# A nanobody against a Vibrionales oxidoreductase domain protein

The target is an oxidoreductase molybdopterin-binding domain-containing protein from Vibrionales. Its site consists mostly of loops, with a helical stretch and a strand alongside, and is rich in aromatic side chains.

Target sequence: MLMKLRTSVVWLLFCTFANVNSALANRLNLALSCEHSTTISRQELMNQFPVTSFTTHLPWDAEPAKFSGVKVSDLTALFAPQKPKILYFSALNEFRASIEVNDLVEYQPIIAYSINGDAISIRKRGPFMLLYDLDKFPHLNVPEYHNKMIWQINEVSIEECE

Starting nanobody: QVQLQESGGGLVQAGGSLRLSCAASGRTSSINLMGWYRQAPGKEREFVATIYPSGYAYYADSVKGRFTISRDNAKNTVYLQMNSLKPEDTAVYYCAASLRDRGGFDVDDESYYDYWGQGTQVTVSS

Here is the predicted structure of the unmutated complex.
Amino acid sequence: MLMKLRTSVVWLLFCTFANVNSALANRLNLALSCEHSTTISRQELMNQFPVTSFTTHLPWDAEPAKFSGVKVSDLTALFAPQKPKILYFSALNEFRASIEVNDLVEYQPIIAYSINGDAISIRKRGPFMLLYDLDKFPHLNVPEYHNKMIWQINEVSIEECE
Amino acid sequence: QVQLQESGGGLVQAGGSLRLSCAASGRTSSINLMGWYRQAPGKEREFVATIYPSGYAYYADSVKGRFTISRDNAKNTVYLQMNSLKPEDTAVYYCAASLRDRGGFDVDDESYYDYWGQGTQVTVSS
């Protein structure tokens, strides 16, 4: 009886670790400081914020797509009561970008979590992409803004950390 | 898995024009940026121009207003129209292609390009 209980406990722990790892892979890390962070899922973002969508061409794609996500300006509410002037974005790889909060009002960039109604595969560009509507604001179709539009984002921070 | 073949080089008088072409073959469905570099004798290879699948083009300052890059996505071919040529444009011109379909890199960085052609000579006489 005692050995069968030990075997069941081992199986439960294994399943628990697998579920935790899967959940972390689909979450956005919100770094309030270099030592203090929390996470939010795609589903929690969709539940907490209005959906913003636009159809645009990305430089890297021959055809346009419809992107849906949360406005970066709305996302700043997750850092309250802090009022950051710059947001820092990090990707799963080494890619990084920053956006000055004052620029968010003029162009309303989004953290996209859907393309043409589908979740964004983590193996491609997902789970999150930072996007400007280049068709609406064609003067942003320049290298400076192309380098701000990164994908495979896993962290948003109000501090530039190592 | 991708081969790039340049054509259209040659000898031209200063003030003249040439049009370079570069055709990609092999596993071309994954090609993203296509561009041009050049190398003059005794110099390091330098960026000339690049073009995205969307048609957005980016140029080195030394060629802006004189050179025009274009592409035909269906033919996997990139073109460089070179007008108002100067003796300092004399170089071997290399076609380059990138598989990377994302931002976060400087598109004039050679390391961003995964495939390179053999080069075509452009000579501008004074």

Residues are numbered sequentially along each chain, not by an antibody scheme. Every structure and binding effect here is computed rather than measured. Each step makes one or more swaps in the binding loops (CDRs) of the running best, initially the starting nanobody.

## CDR2 and the target's Pro59 loop

Compared with the running best, the binder carrying Ser54→Leu shows a large loss of predicted affinity. Ser54 rests against target Pro59 and hydrogen-bonds to its backbone through both main chain and hydroxyl. The variant has no reliable bound model, perhaps because leucine lacks the hydroxyl and needs more room. Serine stays.

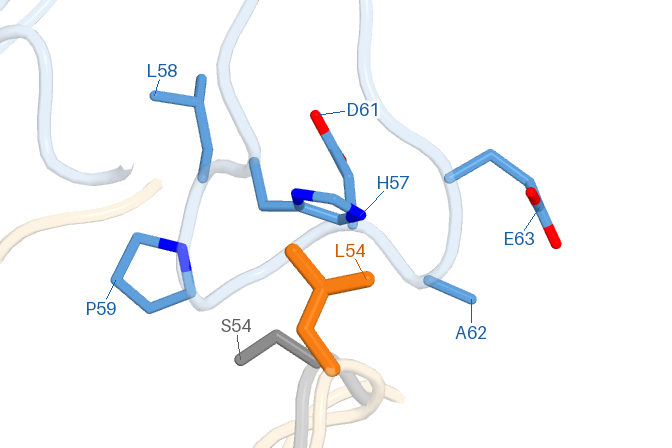
Ser54→Leu is overlaid on the earlier pose near target Pro59, Asp61 and Ala62, with the old side chain gray, the new one orange and target residues blue. Here and below, any dashes link polar atoms that lie close in one sampled model; the description keeps to bonds found in a majority of the models.

## CDR3 and the surface around target Trp60

After Gly103→Pro/Asp106→Tyr, the binder is predicted to bind about as before. Proline settles against target Trp60, Met149 and Trp151, a patch that glycine only skims, while position 106 just grazes target Asn147 either way. However, binder Asp101 and Arg102 lose their backbone hydrogen bonds, and Arg102 leaves target Phe95. Gains and losses may cancel, and the pair is not kept.

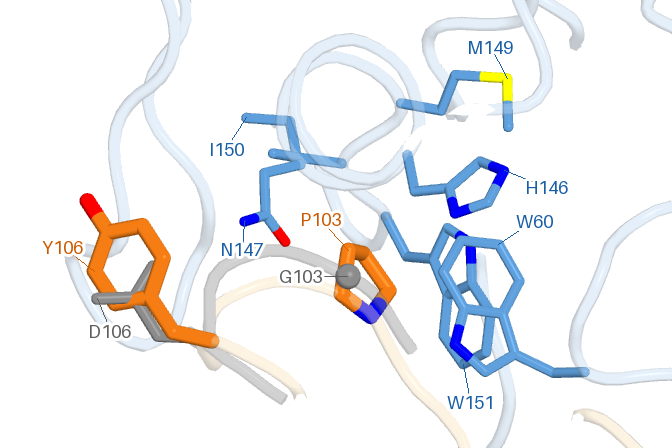
Gly103→Pro/Asp106→Tyr is shown with target Trp60, Asn147, Met149 and Trp151.

Arg102→Gly in the binder is expected to lower affinity sharply. Arginine lies against target Phe95 and Trp151, and its backbone hydrogen-bonds to Trp60. No convincing complex emerges with this swap, which may leave the aromatic patch uncovered and the loop, now with three consecutive glycines, too flexible. The running best is unchanged.

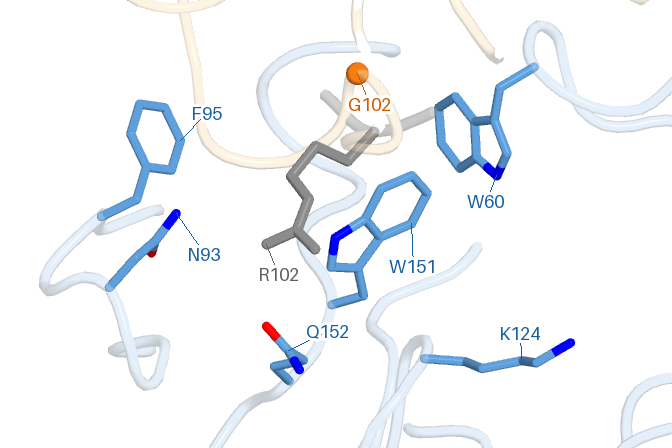
Arg102→Gly is shown with target Trp60, Phe95 and Trp151.

The next step is Asp101→Pro: predicted binding deteriorates greatly. Aspartate holds target Arg125 through a salt bridge and a backbone hydrogen bond. Proline has neither the charge nor a backbone NH, which may be why the variant cannot be placed with confidence. Aspartate stays.

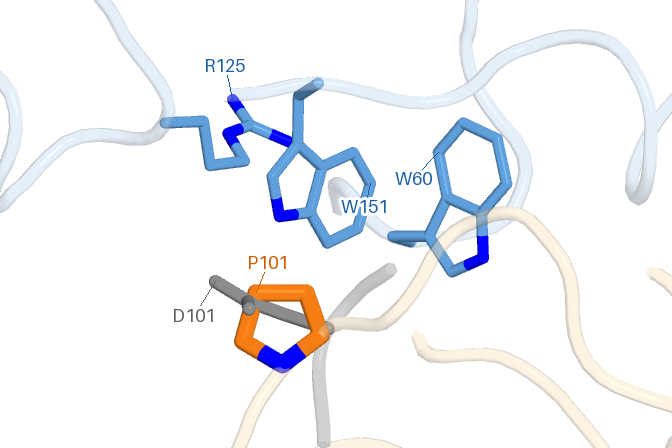
Asp101→Pro is shown with target Trp60, Arg125 and Trp151.

With Arg102→Glu in place, modelled engagement is far worse than for the running best. No dependable arrangement replaces arginine's contacts with target Phe95 and Trp151. A negative charge plausibly suits these electron-rich rings poorly, and the swap is dropped.

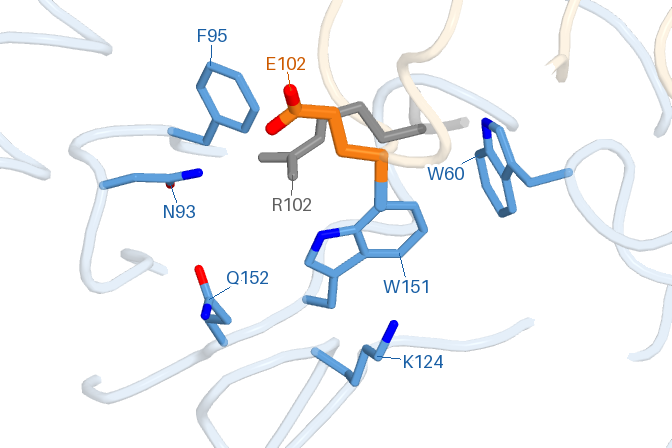
Arg102→Glu is shown with target Phe95, Lys124 and Trp151.

The Leu33→Trp/Gly103→Leu variant's predicted engagement fades severely. Both original residues, in CDR1 and CDR3 respectively, brush target Trp60. Their larger replacements may crowd it, but without a trustworthy bound structure or separate tests, neither can be blamed individually. Both are discarded.

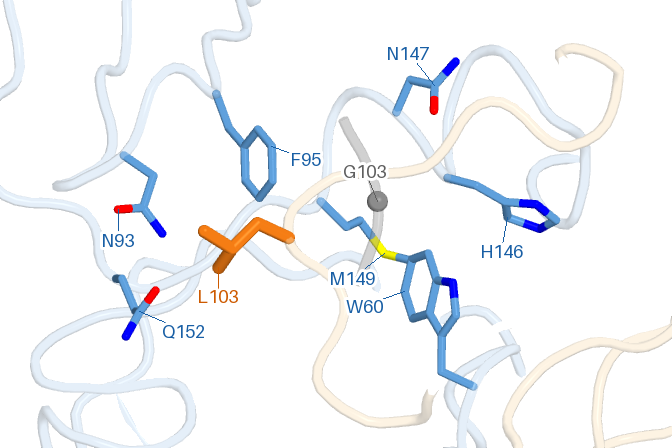
Gly103→Leu is overlaid on the earlier pose near target Trp60, Phe95 and Met149.

Relative to the running best, the binder carrying Tyr112→Pro shows a steep loss of computed affinity. Tyr112 makes only glancing contact with target Trp60, so contacts do not explain why the variant finds no clear placement. Proline may distort the base of CDR3. Tyrosine stays.

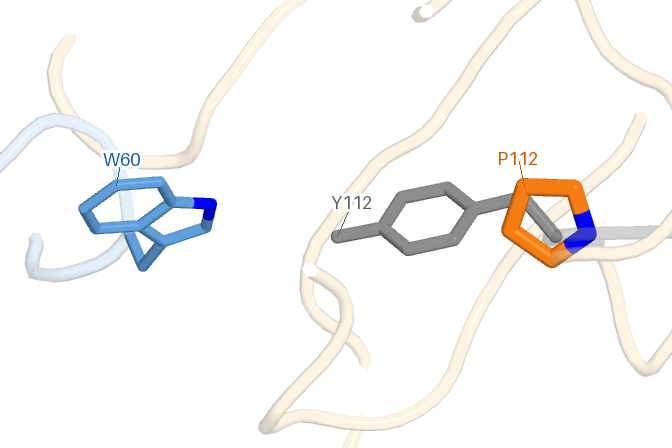
Tyr112→Pro is overlaid on the earlier pose beside target Trp60.

## CDR2 beside target Pro143

After Tyr58→Asn, the binder is expected to bind much as before. Asparagine scarcely reaches target Pro143, where the tyrosine ring rested. Binder Tyr52 also loses hold of target His146, and binder Asp101 loses its backbone bond to target Arg125. These contacts appear dispensable here, but the swap brings no gain and is not kept.

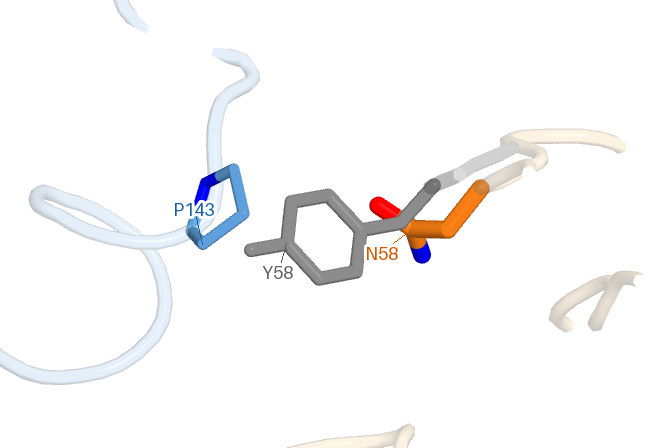
Tyr58→Asn is shown beside target Pro143.

## CDR3 at the aromatic patch

Arg102→Gly/Gly103→Pro is expected to raise affinity for the target. Gly102 keeps the backbone bond to target Trp60, while Pro103 nestles among Trp60, Phe95, Asn147, Met149, Ile150 and Trp151. Binder Asp101 gains contact with target Trp151 but loses its backbone bond to Arg125. Binder Tyr52 also loses its bond to target His146, and binder Phe105 leaves target Phe95.

Arg102→Gly alone was strongly disfavored, and Pro103 brought no gain alongside Arg102 and Tyr106, so the swaps seem to cooperate. Glycine may let proline seat fully, while proline stiffens the loop and covers the patch. This pair becomes the running best.

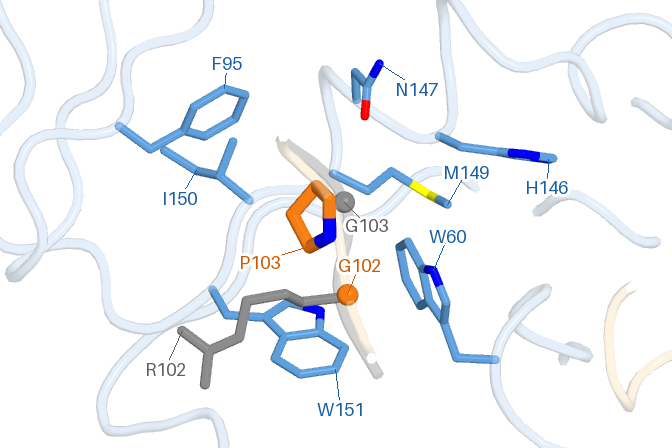
Arg102→Gly/Gly103→Pro is shown with target Trp60, Phe95, Met149, Ile150 and Trp151.

## CDR2 along target Asn141 to His146

Next comes Tyr56→Thr: predicted binding improves over the running best. Tyrosine spans target Asn141, Pro143 and His146 and bonds to the backbone of Asn141. Threonine contacts only Asn141, bonding to its side chain instead. A compact polar contact may suit this spot, and Thr56 is carried forward.

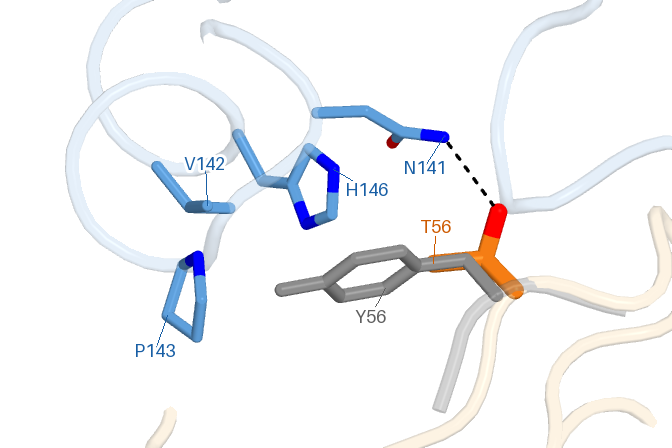
Tyr56→Thr is shown with target Asn141, Pro143 and His146.

With Thr56→Tyr/Tyr58→Leu in place, the target is predicted to be engaged about as well as by the running best. Tyr56 touches target Asn141 and His146 without threonine's hydrogen bond. Leu58 still covers target Pro143 but lacks the bond Tyr58 makes to His146 in the running best, and binder Asn32 stops resting on target Trp60. Leucine may offset the return to Tyr56, though the contacts do not show how. Neither swap is kept.

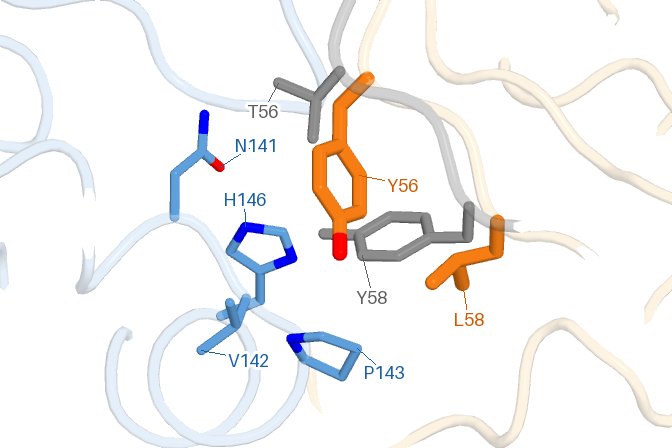
Thr56→Tyr/Tyr58→Leu is shown with target Asn141, Pro143 and His146.

## CDR3 from the aromatic patch to the helix

The Gly102→Ser variant's modelled engagement weakens. Serine touches target Trp151 but gives up the backbone bond to Trp60. Binder Asp101 loses contact with both tryptophans, and binder Pro103 with target Asn147. Next to proline, glycine probably permits a backbone shape that serine adopts less easily. Glycine stays.

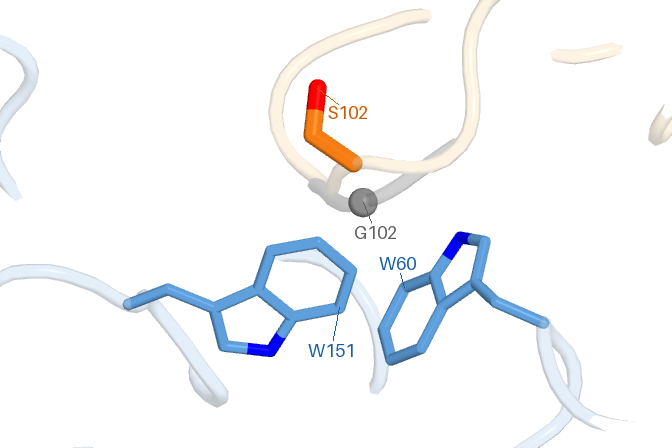
Gly102→Ser is shown with target Trp60 and Trp151.

Against the running best, the binder carrying Pro103→Gly shows a loss of predicted affinity. The ring's contacts with target Trp60, Asn147, Ile150 and Trp151 give way to a backbone hydrogen bond with Met149, and binder Pro53 leaves target Asp61 and Ala62. Binder Asp101 and Gly104 gain hydrogen bonds too, but these apparently cannot replace proline's packing and rigidity. Proline stays.

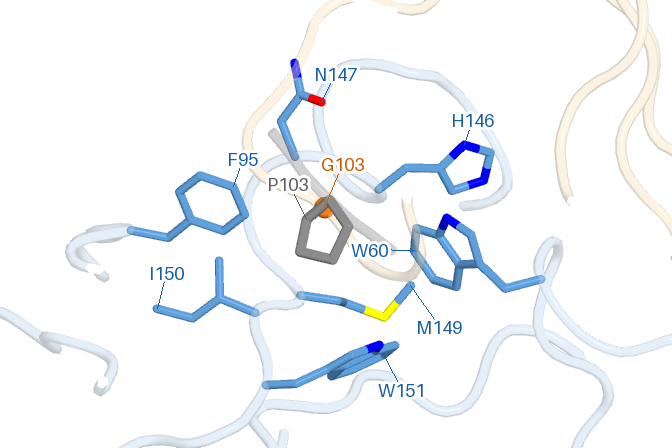
Pro103→Gly is shown with target Trp60, Asn147, Met149 and Trp151.

After Val107→Pro, the binder is predicted to bind tighter. Valine has no lasting contact with the target, whereas proline meets target Pro143. Binder Tyr52 also gains contact with target His146, and binder Asp106 bonds to target Asn147. The ring may both add nonpolar contact and steady the loop. Pro107 joins the running best.

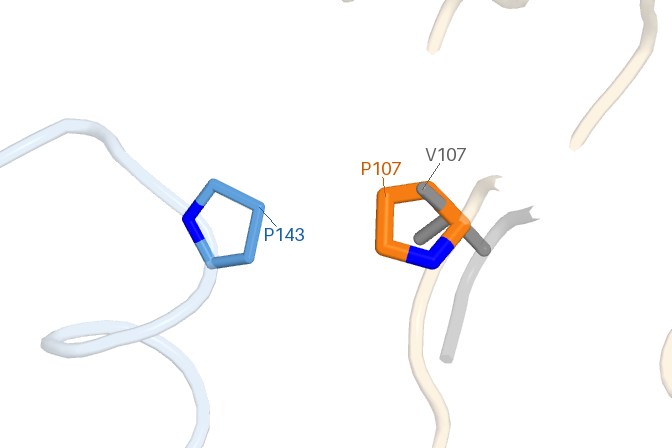
Val107→Pro is shown beside target Pro143.

## CDR2 across target Pro59 to Ala62

Tyr52→Val/Pro53→Met is expected to lower affinity drastically. Tyr52 bridges target Pro59, Trp60 and His146, while Pro53 fits against Trp60, Asp61 and Ala62. The variant yields no credible complex. Lost aromatic reach, a loosened turn, or both could be responsible, and the pair is dropped.

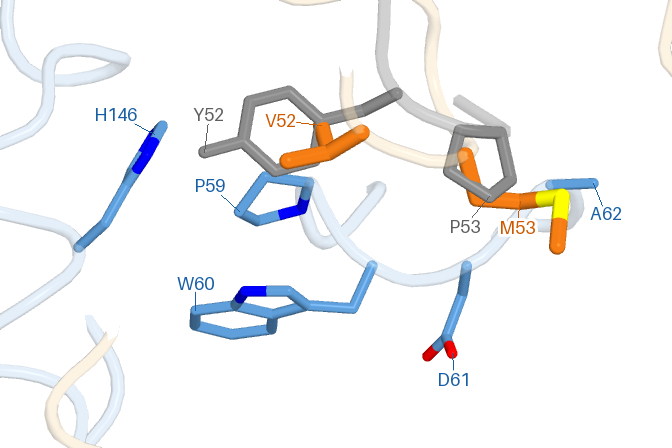
Tyr52→Val/Pro53→Met is shown with target Pro59, Trp60, Asp61, Ala62 and His146.

## The whole interface

The overall best design carries Tyr56→Thr/Arg102→Gly/Gly103→Pro/Val107→Pro. It is predicted to bind far better than the start, with a confidently modelled interface.

Final nanobody: QVQLQESGGGLVQAGGSLRLSCAASGRTSSINLMGWYRQAPGKEREFVATIYPSGTAYYADSVKGRFTISRDNAKNTVYLQMNSLKPEDTAVYYCAASLRDGPGFDPDDESYYDYWGQGTQVTVSS

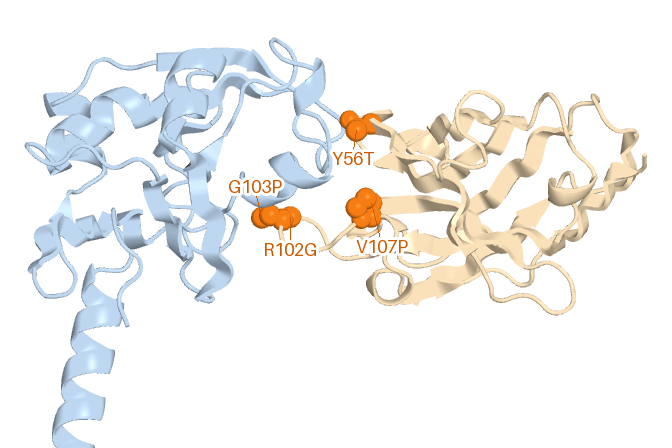
The final complex is shown with the target pale blue, the binder pale orange and the side chains that differ from the start as orange spheres.

The predictions favor a binder that covers the patch formed by target Trp60, Phe95 and Trp151 with a compact, rigid ring: Pro103, preceded by Gly102. Polar contacts flank it, with acidic binder Asp101 pairing with target Arg125, and binder Gly104 and Asp106 bonding to target Asn147. Along the target's Pro59 loop, they favor keeping the binder's small hydroxyl-bearing Ser54 and the ring pair Tyr52 and Pro53, with Asn32 bonding nearby. Near the target's helix, they favor a short polar Thr56 and a nonpolar Pro107 in the binder, while position 58 is more tolerant.

They disfavor leucine at binder position 54, proline at 101 or 112, glutamate at 102, serine just before Pro103, added bulk at 33 and 103 together, and glycine at both 102 and 103. Those last neighbors are best designed as a pair, since the preferred side chain at one appears to depend on the other.